# An 88-residue minibinder against a Pantoea RNase A-like domain

The starting design lays its first strand alongside a strand of the target, an RNase A-like domain-containing protein from Pantoea. Its first helix rests against a target helix, and its acidic tail reaches a separate surface. All structures and binding effects here are computed, and none has been tested experimentally.

Target sequence: MAPLWRLQATRTVRVAAVRSGRINLAVHEALAGSTGGHTLERHIGKTAEELVARLERRPSLYATSSFRTVNEAEQLISRVIRDNSHQIEMWVKHLPPGMNAKMELERIFATQTGIMIRRGSPDVIRCYRVRLVLRFEQWHGKLYFILTAFPKA

Starting design: QIRLIILDFTFPNGDQARLIIVIDDDGRIRIRIEFNNPDSAYTRRTVIRFLRDFLFFNFPSVDVFISRSFTDDDFDDDYDDDFDFRRR

This is the structural model for those sequences.
Amino acid sequence: MAPLWRLQATRTVRVAAVRSGRINLAVHEALAGSTGGHTLERHIGKTAEELVARLERRPSLYATSSFRTVNEAEQLISRVIRDNSHQIEMWVKHLPPGMNAKMELERIFATQTGIMIRRGSPDVIRCYRVRLVLRFEQWHGKLYFILTAFPKA
Amino acid sequence: QIRLIILDFTFPNGDQARLIIVIDDDGRIRIRIEFNNPDSAYTRRTVIRFLRDFLFFNFPSVDVFISRSFTDDDFDDDYDDDFDFRRR
Repeated sequence: MAPLWRLQATRTVRVAAVRSGRINLAVHEALAGSTGGHTLERHIGKTAEELVARLERRPSLYATSSFRTVNEAEQLISRVIRDNSHQIEMWVKHLPPGMNAKMELERIFATQTGIMIRRGSPDVIRCYRVRLVLRFEQWHGKLYFILTAFPKA
Repeated sequence: QIRLIILDFTFPNGDQARLIIVIDDDGRIRIRIEFNNPDSAYTRRTVIRFLRDFLFFNFPSVDVFISRSFTDDDFDDDYDDDFDFRRR
């Protein structure tokens, strides 16, 4: 009887919990289930050799990248979320009923965020940007989770 | 600093839309909208209504030019989300 939009409108937005800089990648990746977040698997602490190996395994990628440590990645990701908190809140709160959605955010930093290797070049490139990918899926009953994050040049 | 916001929507009937929002250092906003089903009036109106509300709530004083494009294929959801040629 209650309109579907009313039920959706009572959904709690979790952006505020992240604003305190308390992002924990392992929690977000556990929330995603079997096909969930993969920042830890793909983008933390990788050597140049490991990044090249990933390019060789995945022909569709033109580059691969890695943050230096999980703690640094979480700090950088938390900053991206804090800087875009209103956009994230609006996105989650006003998603149409029954929809799955993805939000990608990119921010430039003054300090090095990680390293990158491009296909066809052995050069290790210093990164100063972060790309963050958030996903919202109706079947989780959850607000959103971090699908992936990675540094960019 | 330049910010990029990409919003992907997957509707229950399989329709998909992508909003690409680029915010430059002086606060100017450029928006591109892509649809996999451009003939669906429902999908177009729903996305445009969301975009209007999203912009009003977040950027109330900005003049916006909206361009549309579409594809006759579904957006590929099995892309690796980083540096994939197929995302270009």

Binder residues L4, I6, D8 and T10 form backbone hydrogen bonds with target E106, E104, K102 and N100, respectively. Between these rungs, binder I5, L7 and F9 meet a largely nonpolar patch that includes target W91, L95, M99, M103 and L105. Binder F50, F54 and F57 cover the target helix from Q87 to H94, while F83 in the binder's tail lies among target Y62, M116 and F150.

## The paired strand

Step 1 is T10E, which is predicted to beat the starting design on binding. The glutamate keeps the backbone hydrogen bond to target N100, now packs against that residue, and forms a salt bridge with target R135. A longer, negative side chain plausibly reaches a charge that threonine cannot use. Elsewhere, the binder helix adds contacts with target H94 and L95, and binder D80 loses its salt bridge to target R42. This variant becomes the reference, the best design so far, on which subsequent mutations are made.

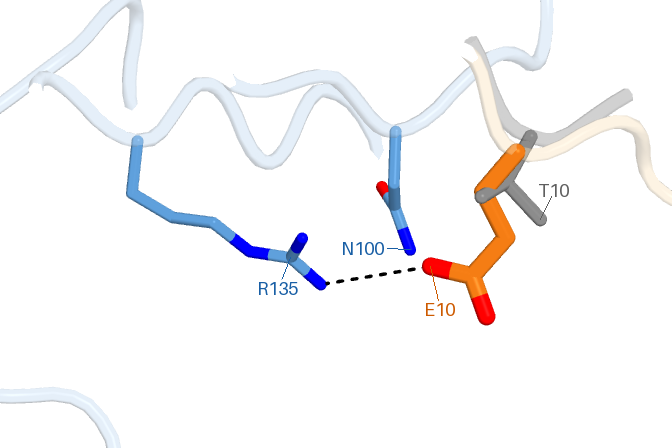
T10E beside target N100 and R135, with the old side chain in gray, the new one in orange and target residues in blue. Each close-up shows one of several predicted models, with close polar atoms joined by dashes; the text goes by what most predictions agree on, which may be fewer bonds.

Step 2 is I5T, and this variant's modeled grip is looser than the reference's. Isoleucine sits against target Q87, M103 and L105. Threonine still touches the latter two and hydrogen-bonds to Q87, but binder R3 and N58 lose their own bonds to that glutamine. The new polar contact apparently cannot repay those losses and the smaller nonpolar surface. I5 stays.

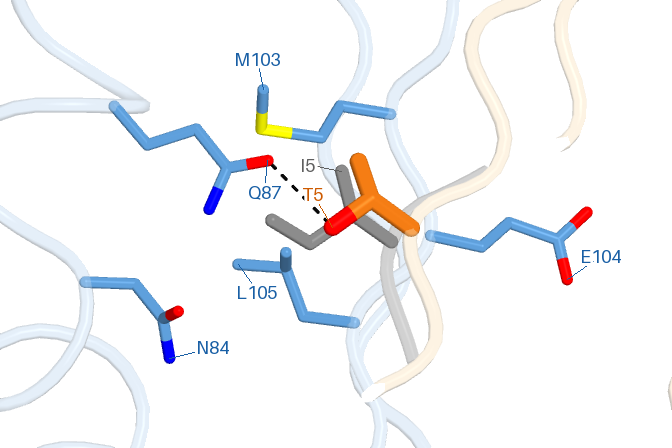
I5T among target Q87, M103 and L105.

Step 3 is L4N, and the predicted grip loosens. Leucine lies against target E106 and pairs with its backbone, whereas asparagine only grazes that stretch. The bonds from binder R3 and N58 to target Q87 also disappear. Asparagine is a poor strand former, so this end of the pairing may fray. L4 stays.

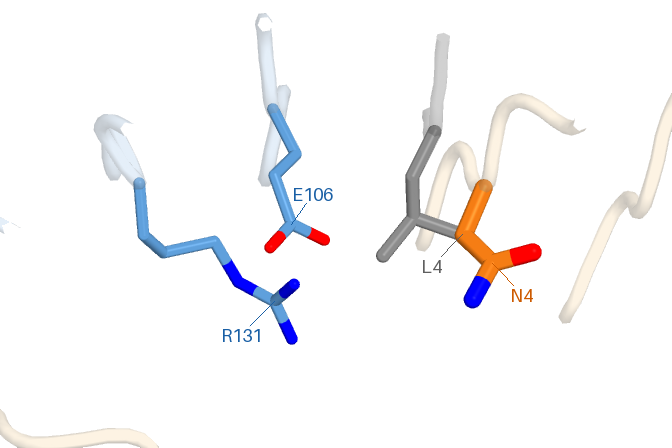
L4N near target E106 and R131.

Step 4 is R3K, for which the calculation suggests essentially unchanged binding. Arginine hydrogen-bonds to target N84 and Q87, and lysine keeps only the N84 bond. Losing this one link to Q87 therefore seems to cost little, making it an unlikely sole cause of the previous two results. The reference keeps R3.

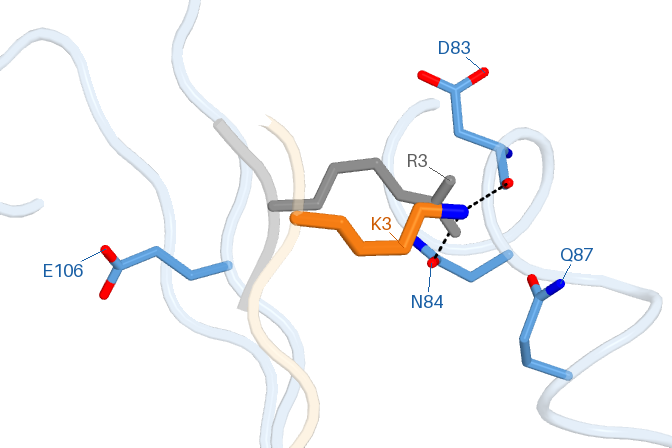
R3K near target N84 and Q87.

## The helix and its neighboring surfaces

Step 5 is N58S, which I'd call a winner for predicted binding. Asparagine hydrogen-bonds to target Q87 and touches both Q87 and M90, while the serine variant has just a hydrogen bond to Q87 involving the backbone. A smaller residue may let the helices settle together, though the contacts alone do not explain the gain. N58S joins the reference.

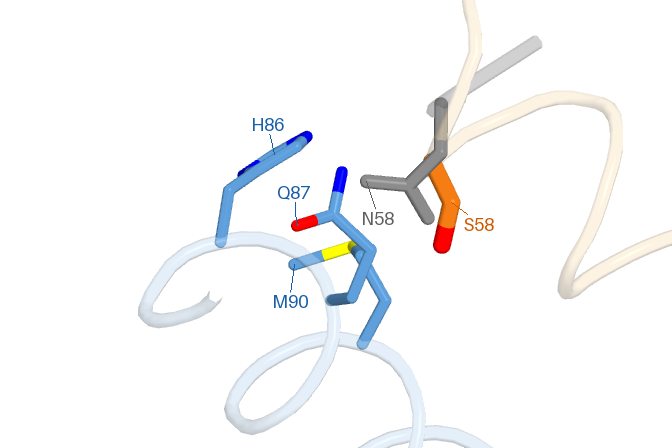
N58S beside target H86, Q87 and M90.

Step 6 is F83D in the tail, and per the model it probably does not alter affinity. In the current reference, F83 has already left its starting site and only brushes target S60 and L61. Aspartate forms a salt bridge with target R58, the pose shifts, and binder D84 and F85 pick up contacts. The tail seems to exchange one arrangement for a comparable one. The mutation is dropped.

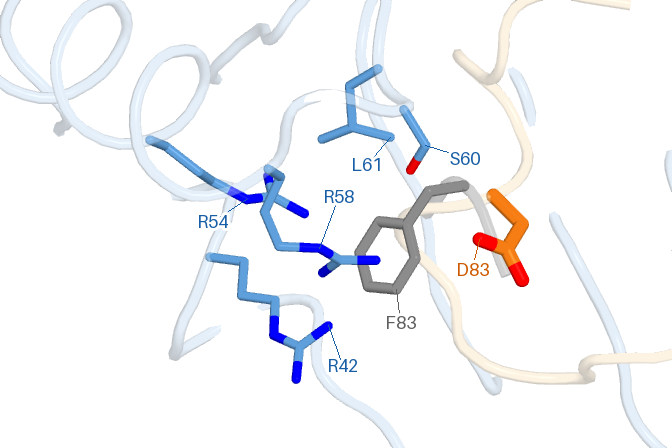
F83D with target R58, S60 and L61.

Step 7 is F50L, which is predicted to lose heavily to the reference on binding. The phenylalanine ring nestles against target W91, H94 and L95, and leucine trades all of these for target P96. Nearby, binder F9, E10 and P12 lose packing on target L95, N100 and G98, respectively, with little gained in return. The broad ring likely fills a space that also helps seat the strand, and hydrophobicity alone seems insufficient. F50 stays.

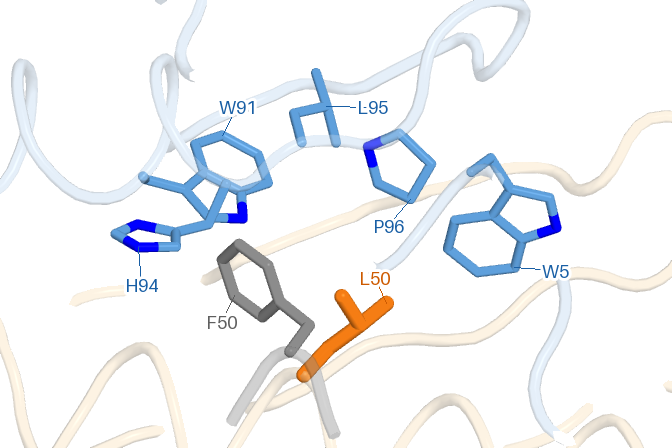
F50L among target W91, H94, L95 and P96.

Step 8 is L7F, and the variant's computed grip is about as tight as before. Both side chains reach from the strand to target W91 and M103. With the larger ring, however, binder F50 loses target L95 and binder F54 loses target W91. Any benefit of extra bulk may be offset by displacing these neighbors. L7 stays.

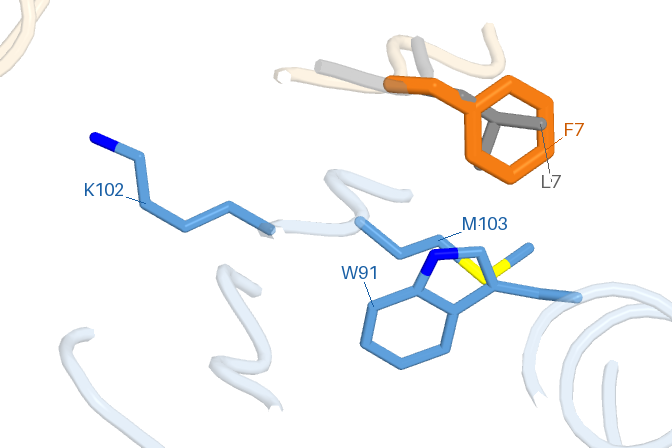
L7F beside target W91, K102 and M103.

Step 9 combines R3Q, D8S and F57D, and the modeled grip tightens. Q3 gives up the hydrogen bonds to target N84 and Q87. S8 keeps the backbone pairing with target K102, loses the packing there, and removes a negative charge close to target E104. D57 retains its backbone hydrogen bond to target H86 and its contact with target M90, adds a salt bridge to target K93, and hydrogen-bonds to target H94 where the ring had only packed.

Better charge matching at binder positions 8 and 57 is a reasonable explanation, but the pose also shifts and no mutation is tested alone. All three enter the reference.

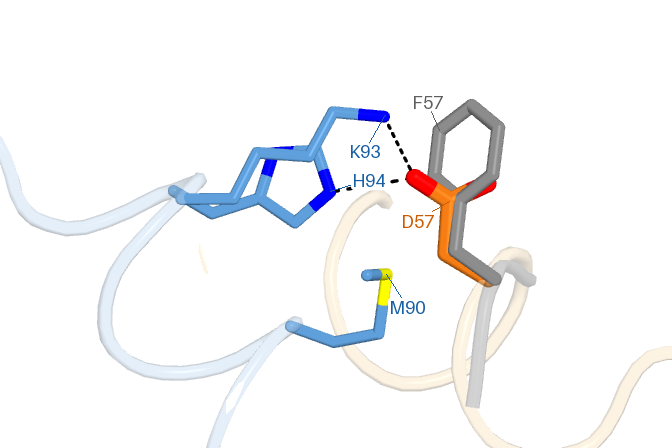
F57D with target M90, K93 and H94.

## The tail and the helix edge

Step 10 is F85D, and the calculation suggests no real change in binding. Neither side chain holds a lasting contact with the target, so there is presumably little to gain or lose. The pose shifts and binder F83 leaves target K102 without evident cost. F85 stays.

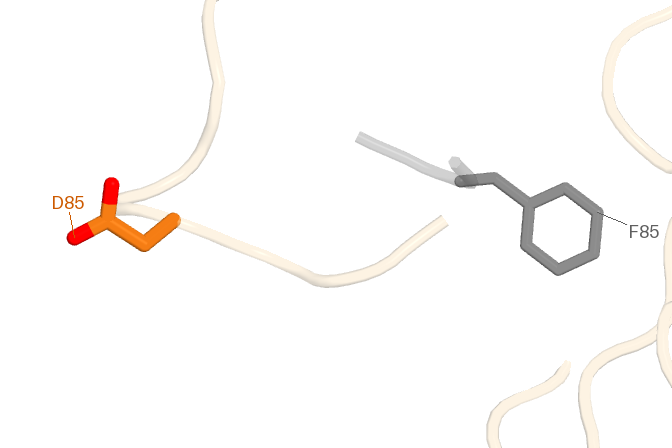
F85D, with the old binder laid onto the new pose and no target residue close enough to draw.

Step 11 is D53N, which I'd call neutral for predicted binding. Acid and amide both rest against target H94, suggesting that this contact does not need the charge. As the pose shifts, the tail releases target K102 and finds target H43, R58 and Y62. D53 stays.

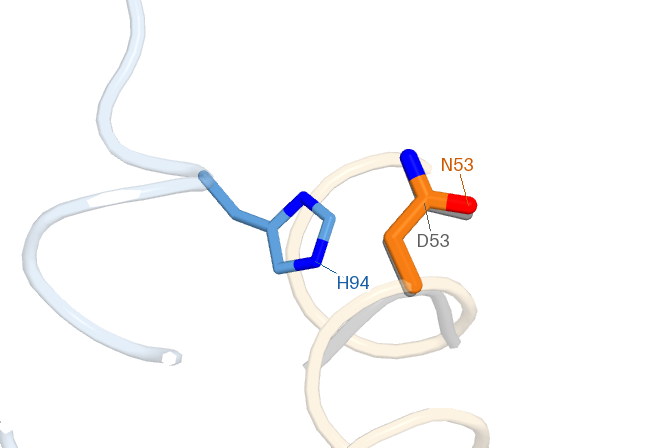
D53N beside target H94.

Step 12 is D82R, and per the model it probably leaves affinity where it was. Aspartate touches target H38 and L147 and pairs with target R42. In a shifted pose, arginine instead makes a backbone hydrogen bond to target K102 and a salt bridge to target E104, while approaching the like charge of target R131. The tail appears to absorb even a charge reversal by finding other partners. D82 stays.

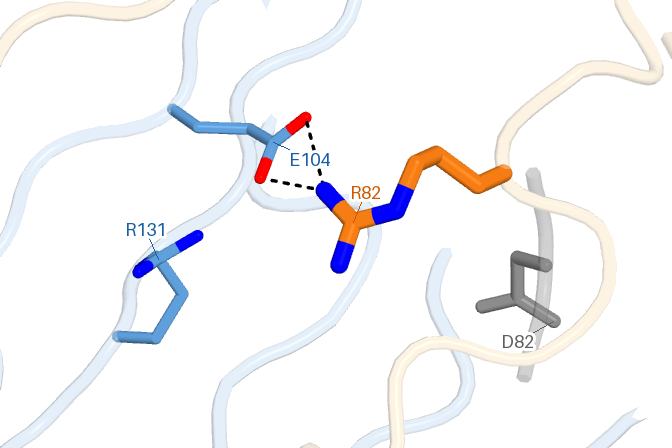
D82R near target E104 and R131, with the old binder laid onto the new pose.

## The central patch and outlying loops

Step 13 combines L7F, F65E and F83D, and likely ties with the reference on predicted binding. F7 again keeps leucine's partners, target W91 and M103, while binder F50 and F54 lose the same contacts as in step 8. Binder position 65 has no stable target contact in either form, and D83 swaps packing on target K102 for a faint approach to target H38 and R42. The pose shifts, and none of the mutations is kept.

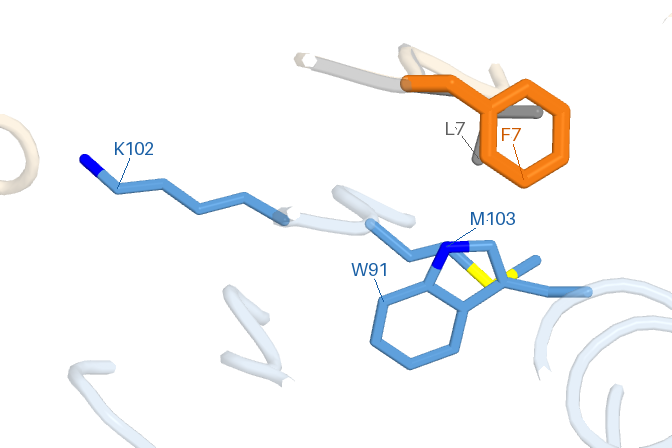
L7F with target W91, K102 and M103.

Step 14 combines F54V, D57L and F83H, and the variant's predicted grip is far looser than before. F54 spans target Q87, M90 and W91, whereas valine reaches only M90. L57 loses all of aspartate's contacts, including those with target K93 and H94, and H83 finds no lasting partner. In the shifted pose, binder L7 also separates from target W91.

Since position 83 tolerates aspartate, I suspect the two helix mutations, although their effects cannot be separated. The reference stands.

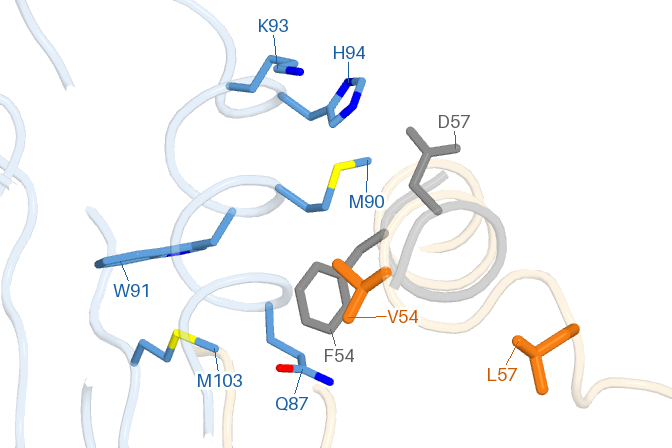
F54V and D57L facing target Q87, M90, W91, K93 and H94.

Step 15 combines Y79F, D81E and R88V, and the computed grip neither tightens nor loosens appreciably. Tyrosine lies against target A63, M116, F150 and K152. Phenylalanine keeps F150 but otherwise moves to target E104 and V133. E81 loses the salt bridges to target R42 and R54, and binder position 88 remains unengaged. Those salt bridges may be worth little, as is common for exposed charge pairs on mobile loops. Nothing is carried forward.

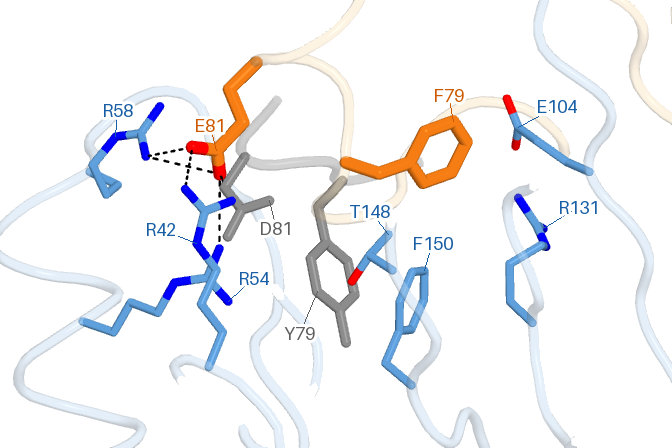
Y79F and D81E with target R42, R54, E104 and F150, the old binder laid onto the new pose.

Step 16 combines N36T, Y79F and D82E, and the calculation suggests much the same binding. Binder position 36 has no consistent target contact before or after. F79 now only skims target K152, and E82 loses the contacts with target H38, R42 and L147. Shedding so much without a clear penalty again suggests that these tail contacts contribute little. The reference is unchanged.

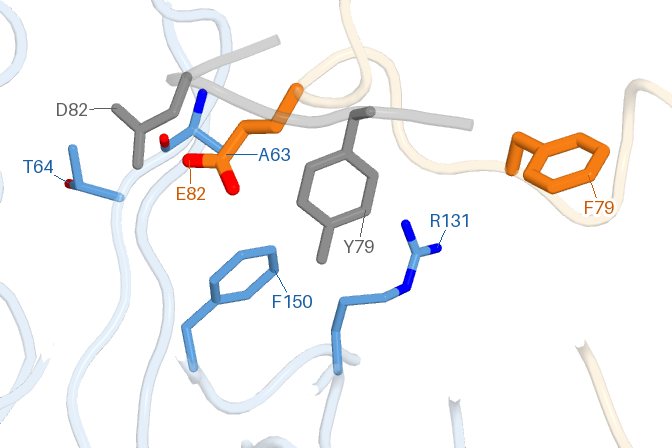
Y79F and D82E with target A63, T64, R131 and F150, the old binder laid onto the new pose.

## The whole interface

The best design overall comes from step 9 and carries R3Q, D8S, T10E, F57D and N58S. It is predicted to bind far better than the start, and its interface is modeled with confidence.

Final design: QIQLIILSFEFPNGDQARLIIVIDDDGRIRIRIEFNNPDSAYTRRTVIRFLRDFLFDSFPSVDVFISRSFTDDDFDDDYDDDFDFRRR

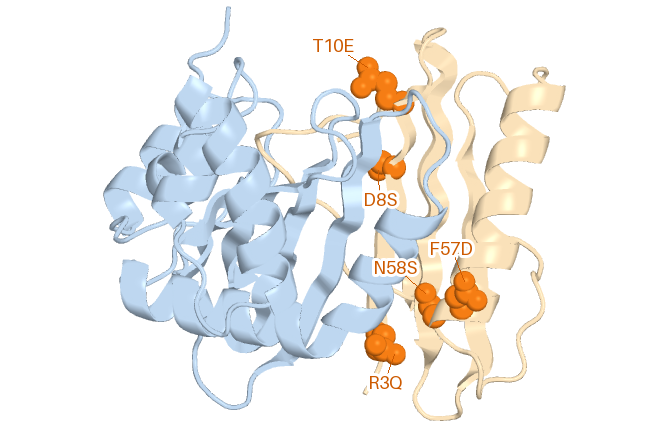
The final complex, with the target in pale blue, the binder in pale orange and side chains that differ from the start as orange spheres.

The predictions favor a binder strand paired along target N100 to E106, with a strand-compatible leucine at position 4 and nonpolar side chains at 5 and 7. Isoleucine outperforms threonine at 5, and leucine is enough at 7. Glutamate is preferred to threonine at 10, although its salt bridge to target R135 does not persist in the final model.

On the binder helix, they favor an aromatic ring at 50, probably another at 54, and a small serine at 58. Aspartate at 57, facing target K93 and H94, is favored as a set with uncharged residues at binder positions 3 and 8.

The changes to avoid are polar replacements at binder positions 4 and 5, leucine at 50, and shrinking 54 while making 57 nonpolar. The tail rearranges readily and none of its mutations brings a predicted gain, so the strand and helix around target W91 appear to carry the interface.